# Shaping an antibody interface against CheW

An arginine on a loop of the chemotaxis protein CheW, from Haloarculaceae, meets both chains of the antibody Fv studied here. Beside that loop lie strands that mix acidic and hydrophobic residues.

Target sequence: MSGGTATVDAPEQVLVFSLGADRFCVGIDRIDEIVEADTVSSLPGAPPLVEGVMNLRGETTTVIDPSSVLDGDSTATTRQVIIFDTDDDRKVGWLVDRVHRVEDLADPETEPVEDNQYVEGILQTDDGFVLWVAPGPVHSRLD

Starting design: VH: QVQLKQSDAELVKPGASVKISCKASGYELIFYRLHWVKQKPEQGLDWIGYINALTDKVKYNEKFKDKVTLTADKSSSTASMHLNSLTSEDSAVYFCKRDPEKFDYWGQGTTLTVSS VL: DILMTQSHKFMSTSVGDRVSITCKASQDIEYMLAWYQQKPGRSPKVLIYSASSRYTGVPDRFTGSGSGTDFTLTISNVQSEDLTDYFCQQDYGDVLTFGVGTKLELK

Here is the predicted structure of the unmutated complex.
Amino acid sequence: MSGGTATVDAPEQVLVFSLGADRFCVGIDRIDEIVEADTVSSLPGAPPLVEGVMNLRGETTTVIDPSSVLDGDSTATTRQVIIFDTDDDRKVGWLVDRVHRVEDLADPETEPVEDNQYVEGILQTDDGFVLWVAPGPVHSRLD
Amino acid sequence: QVQLKQSDAELVKPGASVKISCKASGYELIFYRLHWVKQKPEQGLDWIGYINALTDKVKYNEKFKDKVTLTADKSSSTASMHLNSLTSEDSAVYFCKRDPEKFDYWGQGTTLTVSS
Amino acid sequence: DILMTQSHKFMSTSVGDRVSITCKASQDIEYMLAWYQQKPGRSPKVLIYSASSRYTGVPDRFTGSGSGTDFTLTISNVQSEDLTDYFCQQDYGDVLTFGVGTKLELK
Repeated sequence: MSGGTATVDAPEQVLVFSLGADRFCVGIDRIDEIVEADTVSSLPGAPPLVEGVMNLRGETTTVIDPSSVLDGDSTATTRQVIIFDTDDDRKVGWLVDRVHRVEDLADPETEPVEDNQYVEGILQTDDGFVLWVAPGPVHSRLD
Repeated sequence: QVQLKQSDAELVKPGASVKISCKASGYELIFYRLHWVKQKPEQGLDWIGYINALTDKVKYNEKFKDKVTLTADKSSSTASMHLNSLTSEDSAVYFCKRDPEKFDYWGQGTTLTVSS
Repeated sequence: DILMTQSHKFMSTSVGDRVSITCKASQDIEYMLAWYQQKPGRSPKVLIYSASSRYTGVPDRFTGSGSGTDFTLTISNVQSEDLTDYFCQQDYGDVLTFGVGTKLELK
């Protein structure tokens, strides 16, 4: 019999987004807002995770491209940024192909995922399965 | 096409409460902050606050925080502003507006008249 | 709060003229300023965002300039439909504040 994996409590609400053909979600608790990606300024010499910066109402936000750590294949020419609040008062944005919706998860069923530290599991939504992403581990790559 | 449709004009008595609604169509309410703005006749515009329908978080202008409560209902795509303890100073046109300004759109306004 | 000052409440002009409406912020707001037009009984309509970017469909005769604390809306070749109210708005931070407006009227 194979060993079990650790389970974590799925969030009650998630934001569903895509990178290419792949669907992901993240718990809504850490999200501040969604904005369009038309003002991201690249930073020469930045690591592959960092796409650039944007100035959002006088506050600098670091914008990352999570496709490099989530193995997504971005294909969109016009993208959106999901703005997160972090524990240390930084604003971090995720450049994603499209934000779809907020999904309410009443008694969600989760399936564990092995070999990916950024993914907590697979969740069933109304439109199929999505990969549930943990923002903390993703953001820790910036340290 | 984007539309922010506000509820009809209200005539109310001092001391009453009122709810002004703003129904969004042509876009998803969760993608934009929604602001509320007060305009008295022949006067400037006063910012009341915003609601983030994605997270239900609100921010109030301090001078309105005891007067106003902002809510949003994602399922009906409707944001609402509740005003309590009405006085003649609350008589104004109230607008909902979408941010940011690159994607600006305003409701048609709701005239509130508080009888003296 | 960031105070937005429009020094002229009224300005007189003639059709075909060039007019400049000014707005001053009480602190540095970078480029985070919008200009609105409002006709009587109507909702405000944005003309310029981010100090100098023209909103979709706004005629070329409307031009925004400035940064920091001093901003200008210039209307070249004024048309009769331009004789109405104009006000600025800052969006630096989470709080919006508005200028009191400048009414553009026929000389």

All structures, and the direction of every change in binding, are computed predictions that no measurement has confirmed. Numbering is sequential along each chain. Each mutant is built from and compared with the best design so far, called the reference.

## The heavy-chain loops and the target strands

What does heavy-chain T55N do in CDR-H2?

Result: The modelled interface improves, and this mutant becomes the reference. Threonine only grazes target I28, I31 and D32, whereas asparagine hydrogen-bonds to the backbone of the latter two, probably because its amide reaches farther. Elsewhere, heavy-chain I30 gains packing against target V102, heavy-chain Y32 a hydrogen bond to target E36, and heavy-chain K57 a salt bridge with target D32.

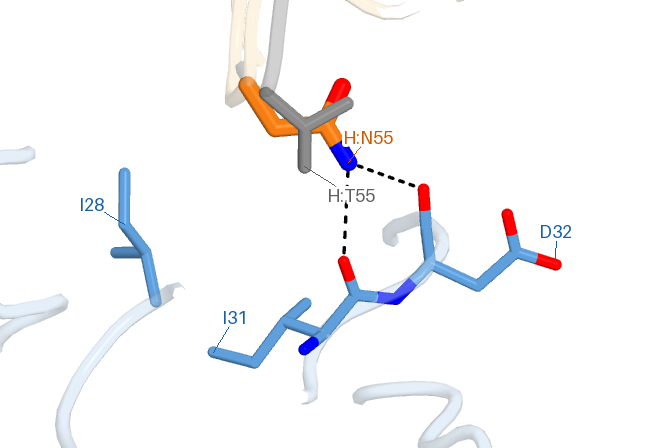
Heavy-chain T55N, with the old side chain gray, the new one orange, and target I28, I31 and D32 blue. Dashes in these pictures mark polar contacts in a single prediction; a bond that most other predictions lack is treated as absent in the text.

How does heavy-chain E28N fare in CDR-H1?

Result: The modelled interface deteriorates, so the glutamate stays. It has no steady partner, and asparagine merely brushes target H100. These contacts do not explain the loss.

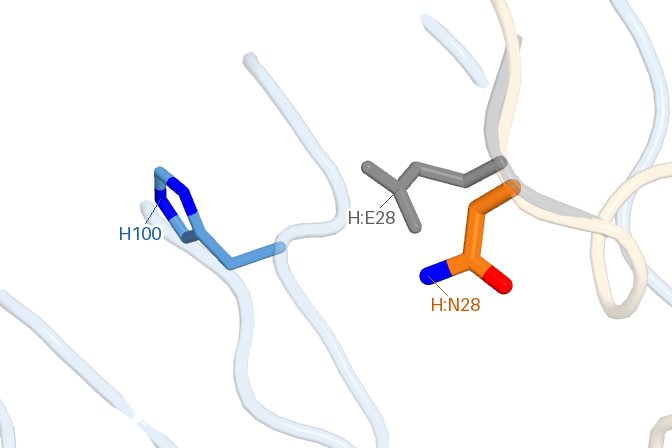
Heavy-chain E28N beside target H100.

What happens when heavy-chain F31R, N52Q and D99L alter all three heavy-chain CDRs?

Result: The modelled interface deteriorates sharply, and the reference stands. In it, heavy-chain F31 rests on target I34 and V99, heavy-chain N52 hydrogen-bonds to the backbone of target D32, and heavy-chain D99 skims target R57. The mutant cannot be placed reliably. A charge on the hydrophobic patch may be costly, but no edit is isolated.

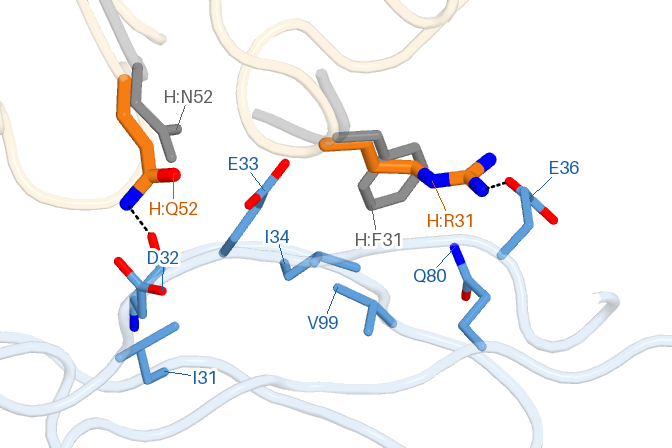
Heavy-chain F31R and N52Q among target residues including D32, I34 and V99.

## Both chains, from the strands to the arginine loop

What follows from heavy-chain F31S with light-chain E30Q and Y92H?

Result: The modelled interface improves, and all three edits carry forward. Serine trades packing on target I34 and V99 for a hydrogen bond to target Q80. In CDR-L1, glutamine keeps the hydrogen bond to target N55 and adds one to the backbone of target G58, plausibly because an amide can donate as well as accept. In CDR-L3, histidine lies against target G58 as tyrosine does. The credit cannot be divided.

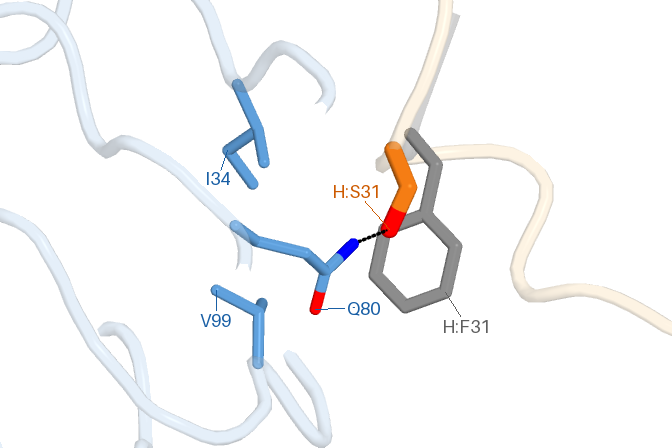
Heavy-chain F31S with target I34, Q80 and V99.

How do heavy-chain E28L and N55Y combine with light-chain G93R?

Result: The modelled interface deteriorates greatly, and the edits are dropped. No dependable pose emerges. In the reference, heavy-chain E28 grazes target R98 and H100, heavy-chain N55 hydrogen-bonds to the backbone of target D32, and light-chain G93 pairs backbone to backbone with target R57. Bulkier side chains may disrupt those hydrogen bonds.

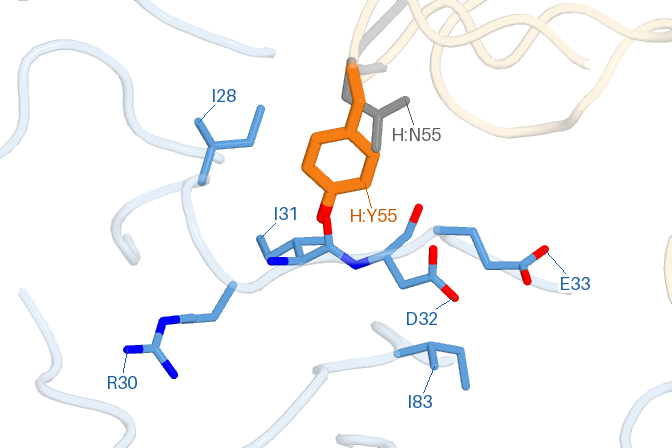
Heavy-chain N55Y laid onto the earlier pose, near target I28, I31 and D32.

What about heavy-chain L54R with light-chain D91G?

Result: A large deterioration in the modelled interface leaves the reference in place. Heavy-chain L54 normally nestles against target I31, E33 and I34, while light-chain D91 hardly reaches target R57. Arginine may suit the two isoleucines poorly, although the mutant's position is too uncertain to tell.

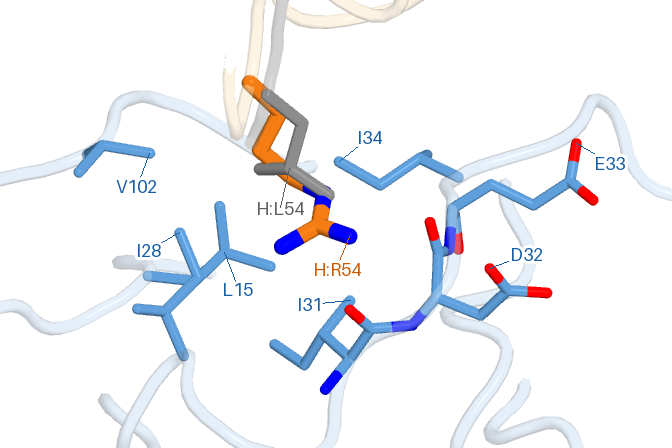
Heavy-chain L54R laid onto the earlier pose, near target I31, E33 and I34.

Where do light-chain Y31I, D91I and G93Y lead?

Result: The modelled interface deteriorates markedly, and none is kept. Light-chain position 31 loses its hydrogen bond and packing with target N55. Light-chain position 93 loses its backbone bond to target R57, which position 91 still only brushes. Light-chain Q30 also gives up its bond to target G58, and light-chain M32 its packing on target R57. A salt bridge gained between light-chain D94 and that arginine apparently cannot compensate.

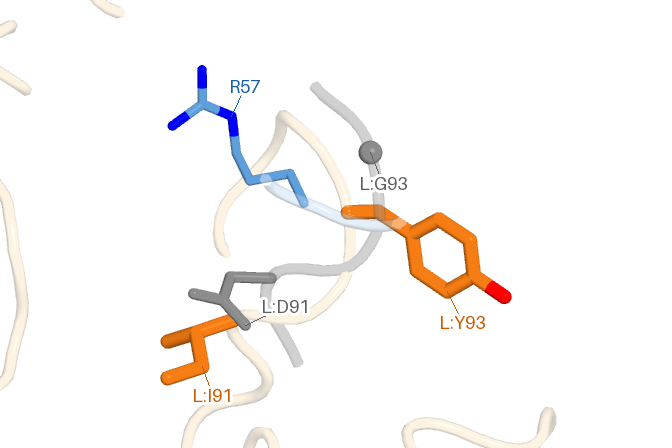
Light-chain G93Y and D91I around target R57.

## The hydrophobic patch and its acidic neighbours

What is the effect of heavy-chain S31D, K102E and F103Y?

Result: The modelled interface deteriorates steeply, so the reference holds. Its serine hydrogen-bonds to target Q80, while in CDR-H3 its lysine forms a salt bridge with target D38 and its phenylalanine leans on target E36. The mutant has no trustworthy pose, but repulsion between the new carboxylates and this acidic surface is a reasonable guess.

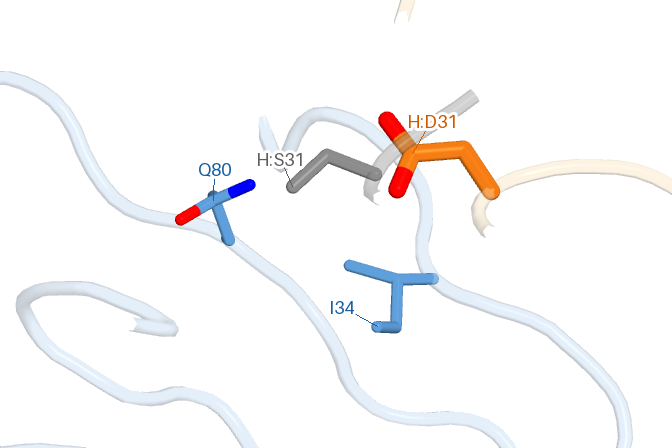
Heavy-chain S31D with target I34 and Q80.

What does heavy-chain S31L do alone?

Result: The modelled interface is essentially unchanged, and serine stays. Leucine replaces the hydrogen bond to target Q80 with packing on target I34 and V99, while heavy-chain L54 stops packing against target E33 and I34. The gains and losses seem to cancel.

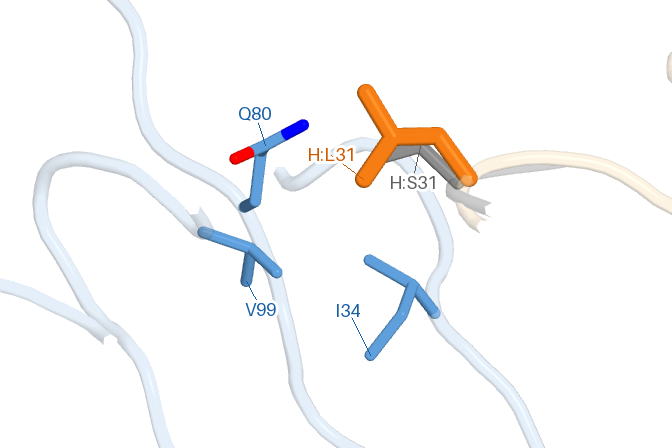
Heavy-chain S31L with target I34, Q80 and V99.

How does the site respond to heavy-chain Y32N and N52R?

Result: The modelled interface deteriorates, and both are discarded. Tyrosine's hydrogen bond and packing with target E36 give way to a faint contact with target I34. Arginine exchanges the bond to the backbone of target D32 for packing on that residue and salt bridges with target D32 and D85, but approaches positively charged target K91. Heavy-chain S31 also loses its bond to target Q80. New salt bridges need not repay what they displace.

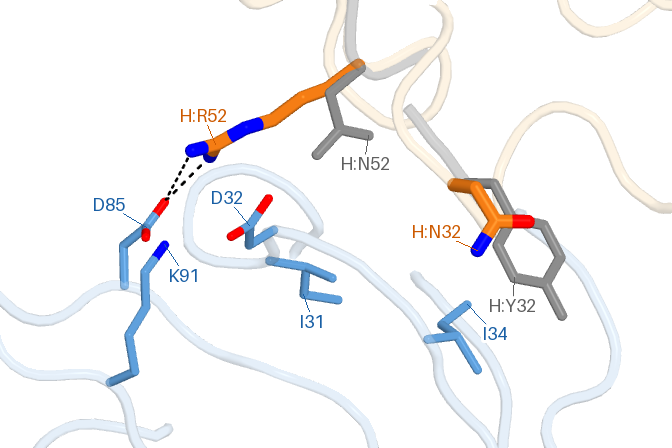
Heavy-chain N52R and Y32N, with the old binder laid onto the new pose, near target D32, I34, D85 and K91.

What comes of pairing heavy-chain F103Y with light-chain D91N?

Result: The modelled interface improves, giving a new reference. Tyrosine keeps the ring against target E36 and adds a hydrogen bond to it, presumably through its hydroxyl. Light-chain position 91 still just skims target R57, though removing its charge may also matter. The earlier loss involving heavy-chain F103Y now seems more likely due to the accompanying acidic edits.

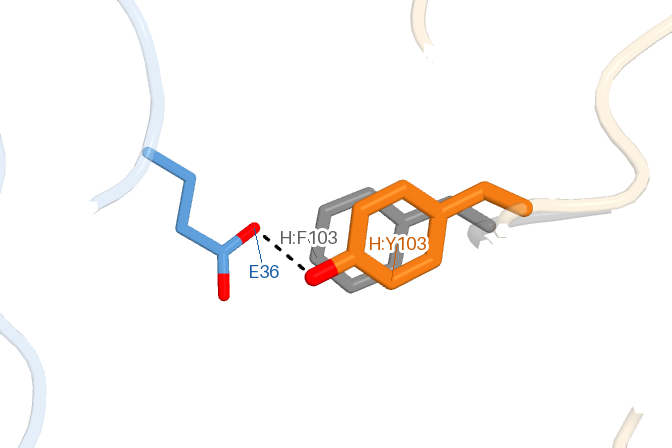
Heavy-chain F103Y beside target E36.

Heavy-chain R33 sits close to target R57, so what does heavy-chain R33D do?

Result: The modelled interface deteriorates severely, and arginine is retained. Despite their like charges, the two arginines pack together in the reference, whereas the mutant finds no convincing pose. Aspartate may forfeit that packing and repel nearby target E33.

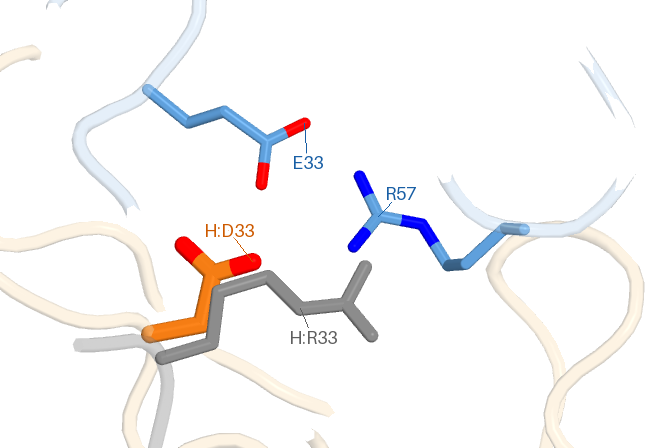
Heavy-chain R33D with target E33 and R57.

What if heavy-chain S31L comes with heavy-chain V58A and light-chain N91Y?

Result: The modelled interface improves, and all three enter the reference. Leucine again swaps target Q80 for target I34 and V99. Heavy-chain position 58 has no steady contact before or after, and light-chain position 91 remains marginal against target R57.

Meanwhile, heavy-chain L54 loses packing on target E33, heavy-chain K57 its salt bridge with target D32, and light-chain M32 its packing on target N55. Heavy-chain D99 and light-chain D94 also approach the like charge of target E33. The contacts do not explain the gain. Since leucine alone makes little difference, the other edits or the changed background probably contribute.

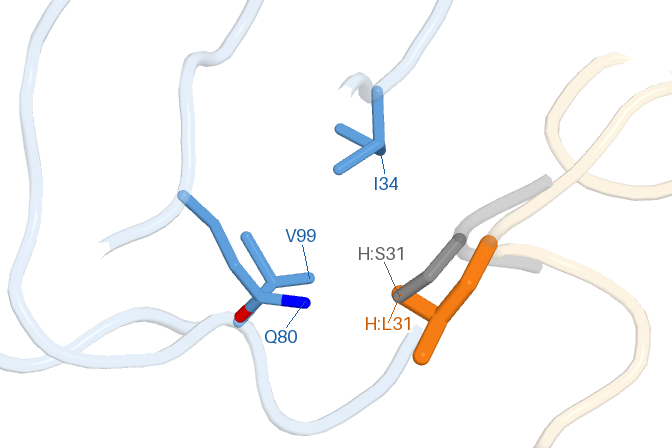
Heavy-chain S31L among target I34, Q80 and V99.

How do heavy-chain L54E and Y103H fare together?

Result: The modelled interface deteriorates heavily, and neither is adopted. The mutant cannot be positioned with confidence. Glutamate may be unwelcome where leucine covers target I31 and I34, and histidine may not reproduce tyrosine's packing and hydrogen bond with target E36.

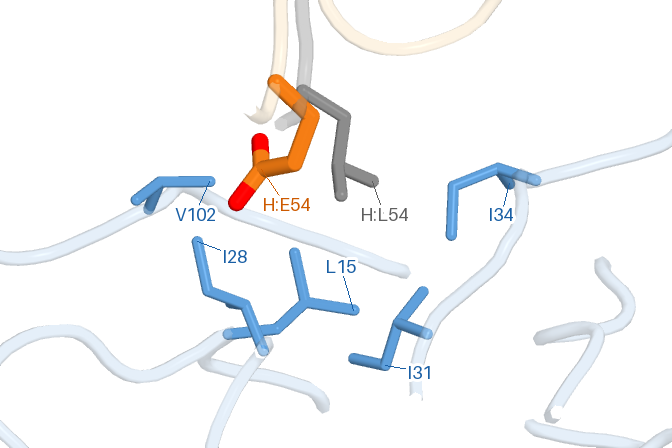
Heavy-chain L54E laid onto the earlier pose, near target L15, I31 and I34.

## The whole interface

The best design carries heavy-chain S31L (originally phenylalanine), T55N, V58A and F103Y, with light-chain E30Q, N91Y (originally aspartate) and Y92H. Its interface is confidently modelled and greatly improved over the start.

Final design: VH: QVQLKQSDAELVKPGASVKISCKASGYELILYRLHWVKQKPEQGLDWIGYINALNDKAKYNEKFKDKVTLTADKSSSTASMHLNSLTSEDSAVYFCKRDPEKYDYWGQGTTLTVSS VL: DILMTQSHKFMSTSVGDRVSITCKASQDIQYMLAWYQQKPGRSPKVLIYSASSRYTGVPDRFTGSGSGTDFTLTISNVQSEDLTDYFCQQYHGDVLTFGVGTKLELK

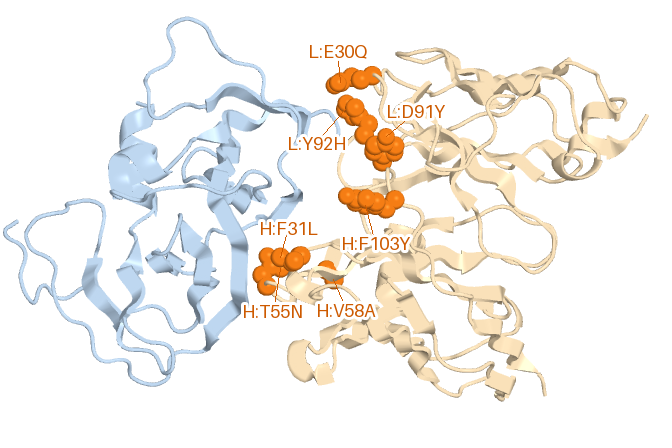
The final complex, with the target pale blue, the binder pale orange, and side chains that differ from the start as orange spheres.

Along the strands, the predictions favor hydrophobic side chains: heavy-chain I30 against target R101 and V102, and heavy-chain L54 against target I31 and I34. Heavy-chain L31 covers target I34 and V99, although serine does about as well in a direct comparison. They also favor asparagines at heavy-chain positions 52 and 55 to bond to the backbone around target D32, and tyrosines at heavy-chain positions 32 and 103 to engage target E36.

Around target N55, R57 and G58, the favored arrangement uses light-chain Q30 and G93 for hydrogen bonds, light-chain M32 and H92 for packing, and light-chain D94 for a salt bridge.

The clearest predicted warning is against replacing heavy-chain R33 with aspartate, and heavy-chain E28N is a milder loss. Less certainly, because the edits come in groups, the predictions discourage charges at heavy-chain positions 31 and 54, an acid at heavy-chain position 102, and extra bulk at heavy-chain positions 52 and 55 or light-chain position 93.